Side-chain replacements in a nanobody against a Spirochaetaceae protein

The target is a dinitrogenase iron-molybdenum cofactor biosynthesis domain-containing protein from Spirochaetaceae.

Target sequence: MIIGIPVKEKGADPLIDERFGRCNYFCIIDDKEQITFLENSAKDQASGAGGQSVKLLADEDVDTIISPHIGPKAMDAIKLLNINVFSLGDSITVTQALKNIKAGKLELVDSEKKGLKRV

Starting nanobody, numbered sequentially along the chain: QVQLQESGGGLVQAGESLRLSCAASGGTSSLEAMGWFRQAPGKEREFVASIVLDINLKYAMDFVKGRFTISRDNSKNTLYLQMNSLKPEDTAVYYCAAKNSVEHFDRLELFDYWGQGTQVTVSS

The predicted pose of the binder on its target:
């Protein structure tokens, strides 16, 4: 499982950004539980930032996204690329989100049932 | 109180490897994160790498990415720093640190416990 999370800044326990396609960085946790950061080159696009952000993450082999909000075009790309999305719940930092997903406390967003709920 | 004891420092040539160890003892069940910091001569102590203990989440600074690996042995309460492809600029005193909380586990001022340091010297 390789996880991508929108964050406001680089760091060991960064704050999660509410803006999926417009965040400054994605925090990537690889299959060895190592943190790396991907600069979001899509953040300044006039349109399509969410879909392009999904492509950037897929290029890094991300298969799982944890985010508070994901727009419909980004969800379309997520579905096409077979990426899983978990809702954030009450988490505000990367460490909180990771503890919660490992504990089974985050809900998987099923694009065929229901989209990501408004926060 | 939590006590931290570093070992494994020494003198090596550029391109060689060292493995640092940090043994934690005392009230270690309350620890949430551990990490490595370093202080080169004339410079401020800086963050190197850290780990969130219960989920094994690891973060390392870009200047050591790909060369240094943080890990631990749960059964021995021991933190490791494997340092490969060492460069003269890696010369520093290396400190083990630990904290009772997970937030900001790369910030020196938020670590509660510190070891005495171990010297790493890399000659060219």
């Amino acid at each position: 499982m390789i996880i991508g999370i929108p964050v406001k800044e680089k760091g060991a326990d960064p704050l999660i950004d509410e803006r999926f396609g417009r965040c400054n960085y994605f925090c990537i946790i690889d299959d060895k539980e190592q943190i790396t950061f991907l600069e979001n080159s899509a953040k300044d696009q006039a349109s399509g930032a969410g879909g392009q952000s999904v492509k950037l993450l897929a290029d890094e082999d991300v298969d799982t996204i944890i985010s508070p909000h994901i727009g419909p075009k980004a969800m379309d790309a997520i579905k096409l690329l077979n990426i899983n999305v978990f809702s954030l719940g009450d988490s505000i930092t990367v460490t909180q989100a990771l503890k919660n997903i490992k504990a089974g406390k985050l809900e998987l967003v099923d694009s065929e049932k229901k989209g990501l709920k408004r926060v | 109180q939590v006590q931290l004891q570093e070992s494994g420092g020494g003198l090596v040539q550029a391109g060689e490897s060292l493995r640092l160890s940090c043994a934690a003892s005392g009230g270690t069940s309350s620890l949430e994160a551990m990490g490595w910091f370093r202080q080169a001569p004339g410079k401020e102590r800086e963050f190197v790498a850290s780990i969130v203990l219960d989920i094994n989440l690891k973060y390392a600074m870009d200047f050591v990415k790909g060369r240094f690996t943080i890990s631990r042995d749960n059964s021995k309460n021991t933190l490791y720093l494997q340092m490969n492809s060492l460069k003269p600029e890696d010369t520093a005193v290396y400190y083990c640190a630990a904290k009772n909380s997970v937030e900001h586990f790369d910030r020196l001022e938020l670590f509660d416990y510190w070891g005495q340091g171990t010297q790493v010297t890399v000659s060219s």

Every structure and every verdict on binding here comes from computational prediction, not from measurement.

Step 1. The replacement Y59→W enlarges a CDR2 tyrosine that rests against the target's loop residues G11 and A12 and strand residues I35 and F37. The variant underperforms the starting design in silico and is dropped. Tryptophan reaches the same residues, but binder D106 loses its hydrogen bond to the backbone of target A12. The larger ring may fit only by disturbing its surroundings.

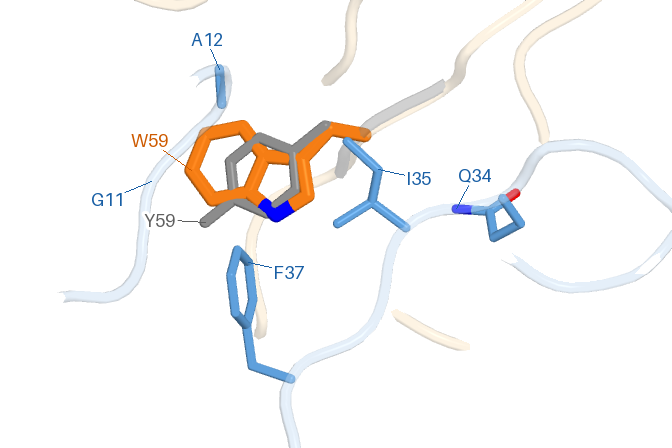
Y59→W beside target G11, A12, I35 and F37, with the old side chain in gray, the new one in orange and target residues in blue. Dashes in these pictures mark polar contacts in a single prediction; the description keeps to bonds found in a majority of the models.

Step 2. N100→E puts a negative charge in CDR3, where the asparagine has no stable contact with the target. The replacement is predicted to be advantageous, and the variant becomes the current lead. Glutamate forms no lasting contact either, while binder V102 loses target T95 and binder F105 loses target A12 and D13. These contacts do not explain the gain.

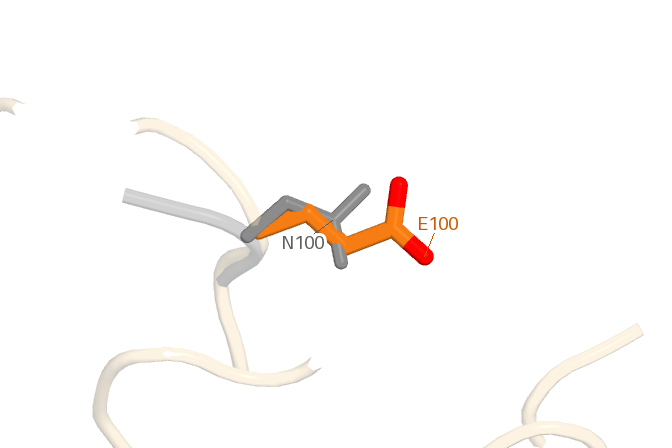
N100→E, with no target residue near enough to be drawn.

Step 3. N56→D + D106→R alters a CDR2 asparagine that grazes target E33 and a CDR3 aspartate with no persistent contact in the current lead. The pair is predicted to be severely damaging, and the nanobody can no longer be placed reliably on the target. Repulsion between the new aspartate and target E33 is plausible, but its effect cannot be separated from that of the charge reversal in CDR3.

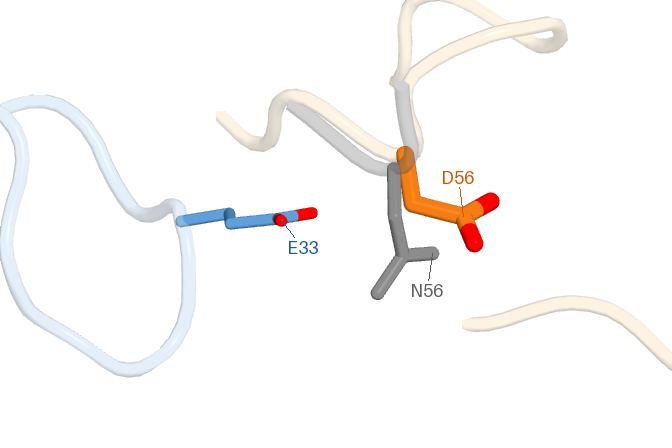
N56→D beside target E33.

Step 4. F105→M exchanges a CDR3 ring, which at this point has no stable target contact, for a flexible nonpolar chain. The variant outperforms the current lead in silico and takes its place. Methionine lies against target A12 and D13, and binder V102 regains target T95. It probably adapts to this target loop more easily than the rigid ring does.

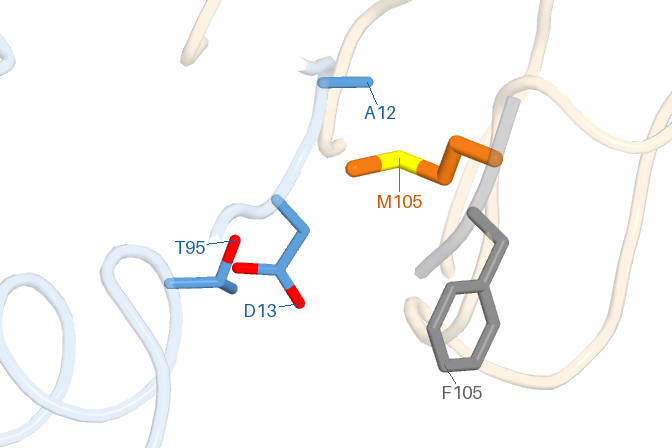
F105→M with target A12, D13 and T95.

Step 5. D54→E lengthens the CDR2 acid that forms a salt bridge with K99 on a target helix. The replacement is predicted to be tolerated, with no clear change, and is not carried forward. Glutamate keeps the salt bridge and also leans on the lysine. The flexible lysine can presumably meet a negative charge at either distance.

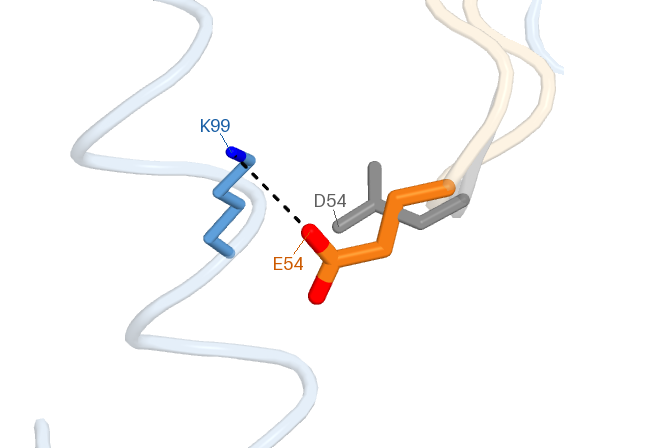
D54→E next to target K99.

Step 6. Y59→G removes the binder side chain that covers target G11, A12, I35 and F37. In silico, the variant underperforms by a wide margin, and no dependable binding arrangement emerges. Loss of the ring's packing is the likely cause, perhaps compounded by the backbone freedom that glycine brings.

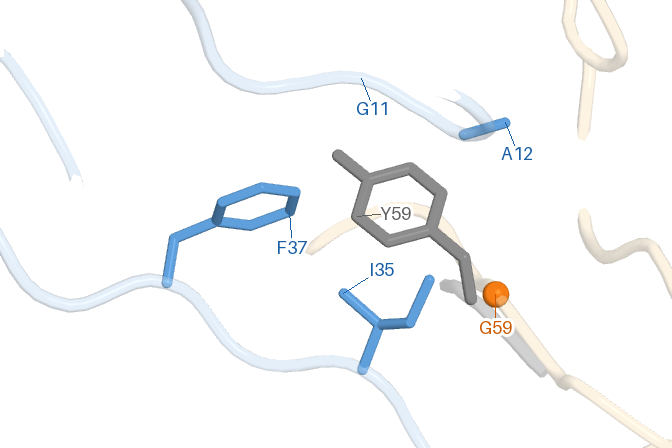
Y59→G with target G11, A12, I35 and F37.

Step 7. Y59→N puts a small amide in place of the same ring, which spans target G11, A12, I35 and F37. This is predicted to be strongly damaging. Asparagine retains target A12 and I35 but misses G11 and F37. Binder K58 gains a salt bridge with target E33 and binder D106 meets target A12, yet these do not compensate. A polar amide seems poorly suited to this largely nonpolar patch.

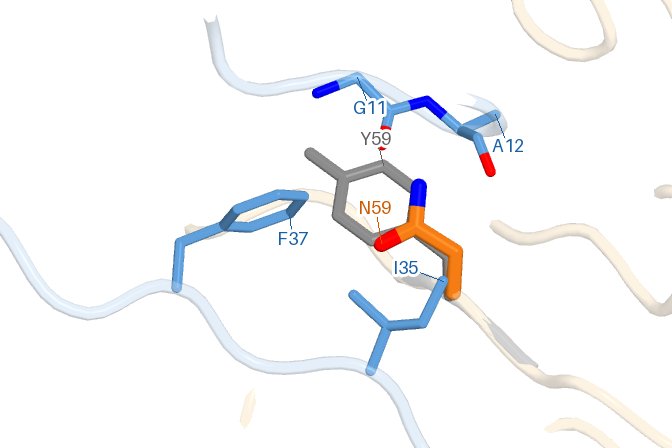
Y59→N facing target G11, A12, I35 and F37.

Step 8. Y59→L trades the tyrosine lying on target G11, A12, I35 and F37 for a branched aliphatic residue. The variant greatly underperforms the current lead in silico, and its position on the target is uncertain. Hydrophobic character alone appears insufficient here, possibly because a branched chain cannot lie where a flat ring does.

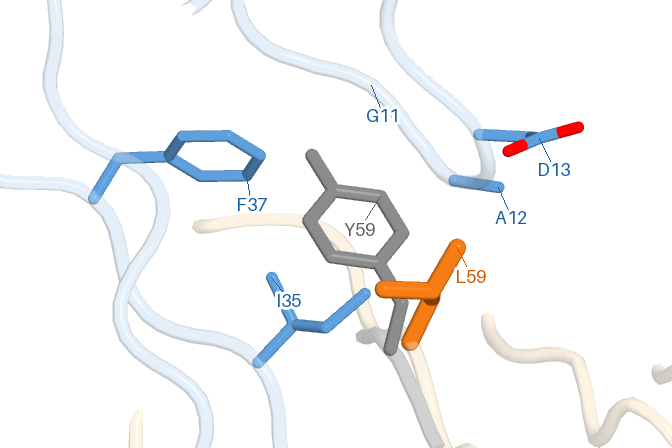
Y59→L, laid onto the earlier design's pose, with target G11, A12, D13, I35 and F37.

Step 9. L57→Y changes a CDR2 leucine that sits among the target's strand residues I29 and I35 and helix residue L98. The prediction is that it is highly damaging. Tyrosine keeps target I29 and L98, loses I35 and extends to the charged E33 and K102. This suggests that it is too long for the nonpolar site between strands and helix that leucine occupies.

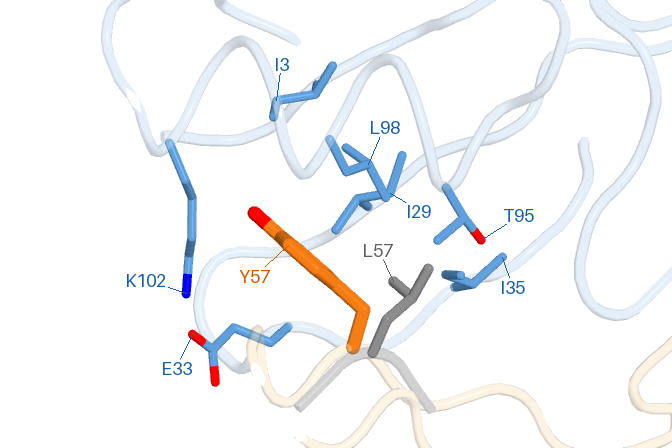
L57→Y among target I29, E33, I35, L98 and K102.

Step 10. Y59→D substitutes a short acid for the ring that contacts target G11, A12, I35 and F37. The variant underperforms heavily in silico and yields no trustworthy model of the complex. Aspartate offers little packing surface, and removing water from its charge next to isoleucine and phenylalanine is probably costly.

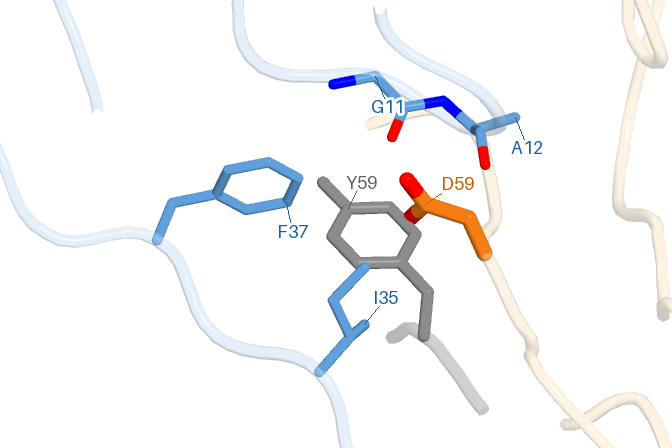
Y59→D beside target G11, A12, I35 and F37.

Step 11. Y59→H places a smaller, more polar ring where tyrosine meets target G11, A12, I35 and F37. It is predicted to be damaging, though less so than glycine, asparagine, leucine or aspartate. Histidine holds target G11, A12 and I35 but not F37. A flat ring seems to preserve part of the fit, with this one too short to span the patch.

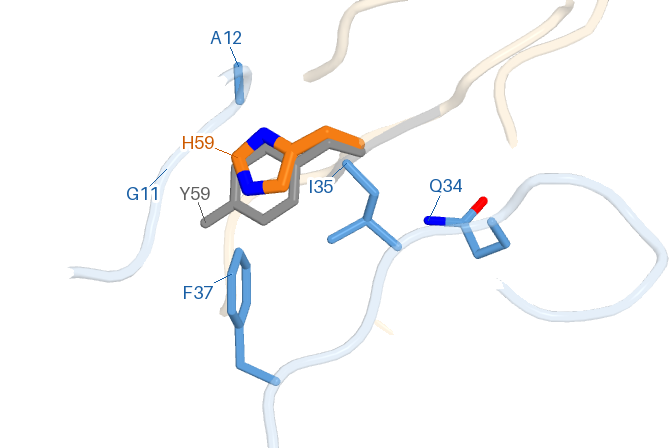
Y59→H with target G11, A12, Q34, I35 and F37.

Step 12. D54→Q + I55→H changes adjacent CDR2 residues facing the target helix, where the aspartate pairs with K99 and the isoleucine lies along L98, K99 and K102. Together they are predicted to be severely damaging, and no reliable placement is found. Glutamine cannot form a salt bridge, and histidine may suit the leucine and the lysines' hydrocarbon stems less well than isoleucine. Either replacement, or both, could be responsible.

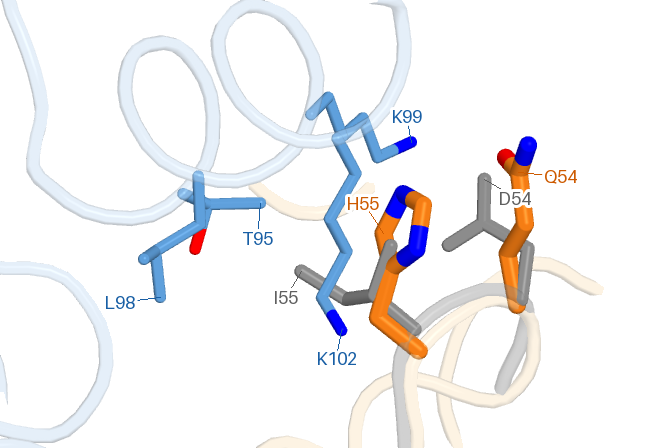
D54→Q + I55→H, laid onto the earlier design's pose, with target T95, L98, K99 and K102.

Step 13. Y59→A leaves only a methyl group of the side chain that covers target G11, A12, I35 and F37. The variant underperforms in silico, although not drastically. Alanine touches only target A12 and I35, and binder L57 loses target L98. The contacts do not show why it fares better than asparagine or leucine. Perhaps it gives up packing without adding a polar group or an awkward shape.

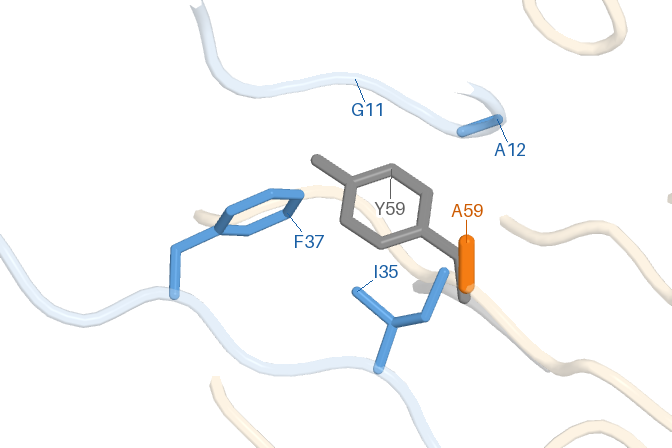
Y59→A near target G11, A12, I35 and F37.

Step 14. L57→F + Y59→R alters both the leucine on target I29, I35 and L98 and the tyrosine on target G11, A12, I35 and F37. The combination is predicted to be very damaging, leaving the binding geometry unresolved. A bulkier residue at binder position 57 and a charge at 59 both resemble earlier unfavorable changes, but their shares of this loss are unknown.

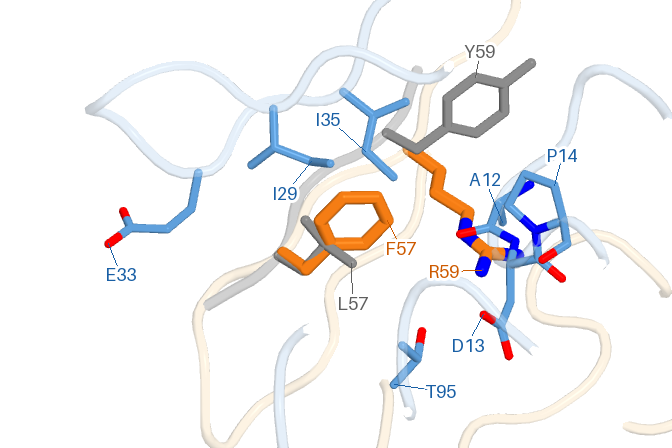
L57→F + Y59→R, laid onto the earlier design's pose, with target residues including A12, D13, I29 and I35.

Step 15. S50→A removes the hydroxyl from a CDR2 serine that only brushes target A12. In silico, the variant underperforms the current lead by a large margin. Alanine has no stable target contact, and binder D106 comes to rest on target A12. So small a change in contacts does not account for the loss. The hydroxyl may instead support the nanobody's own local structure.

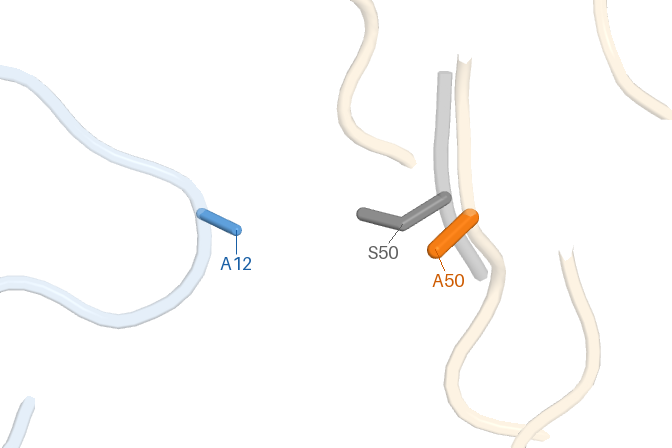
S50→A beside target A12.

Step 16. I55→S puts a small polar residue in place of the isoleucine on target L98, K99 and K102. The replacement is predicted to be strongly damaging. Serine only skims target E33 and K102, and the nanobody shifts. Binder V52 loses target T95, binder D54 its salt bridge with target K99, and binder M105 its contact with target A12. New hydrogen bonds from binder H104 and D106 to the target loop do not make up for this. The isoleucine probably holds CDR2 in position on the helix.

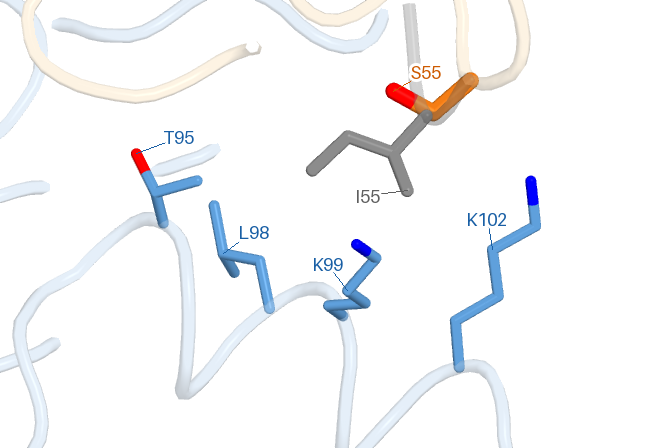
I55→S with target T95, L98, K99 and K102.

Step 17. V102→Y + H104→G changes a CDR3 valine that touches target T95 and a histidine with no lasting target contact. The variant outperforms the current lead in silico, and both replacements are kept. Tyrosine covers target T95 and K99, glycine makes no stable contact, and binder L57 loses target L98. Wider coverage of the helix by the ring is a plausible reason, but glycine may also relax CDR3, and neither replacement is tested alone.

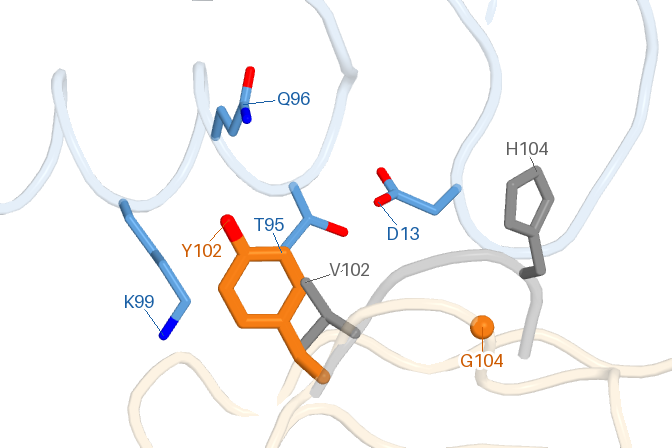
V102→Y + H104→G with target D13, T95, Q96 and K99.

The best design overall carries N100→E + V102→Y + H104→G + F105→M, all in CDR3. It far outperforms the starting nanobody in silico, and its interface is modelled with confidence.

Final sequence: QVQLQESGGGLVQAGESLRLSCAASGGTSSLEAMGWFRQAPGKEREFVASIVLDINLKYAMDFVKGRFTISRDNSKNTLYLQMNSLKPEDTAVYYCAAKESYEGMDRLELFDYWGQGTQVTVSS

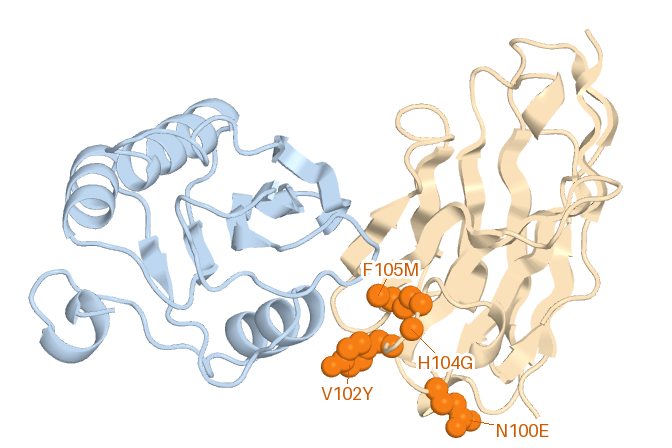
The whole final complex, with the target in pale blue, the binder in pale orange and the side chains that differ from the start as orange spheres.

The predictions favor a binder that keeps its CDR2 anchors. At binder position 59, tyrosine spans target G11, A12, I35 and F37 and does better than every alternative tried. Leucine is favored at 57, against target I29 and I35, and isoleucine at 55, along target L98, K99 and K102. Either aspartate or glutamate at 54 supplies the salt bridge to target K99, and serine is preferred to alanine at 50.

Other contacts in the final model are untested by replacement. Binder K58 pairs its backbone with the target strand at E33 and I35, binder V52 meets target T95, and the framework residues F47 and D62 contact target A12 and K10, respectively, the latter through a salt bridge.

In CDR3, the predictions favor a flexible methionine at 105 against target A12, a tyrosine at 102 on the target helix together with glycine at 104, and glutamate at 100 for reasons the contacts do not reveal. They argue against shrinking, enlarging or charging the ring at 59, a bulky aromatic at 57, a small polar residue at 55, and the combined charge changes N56→D + D106→R.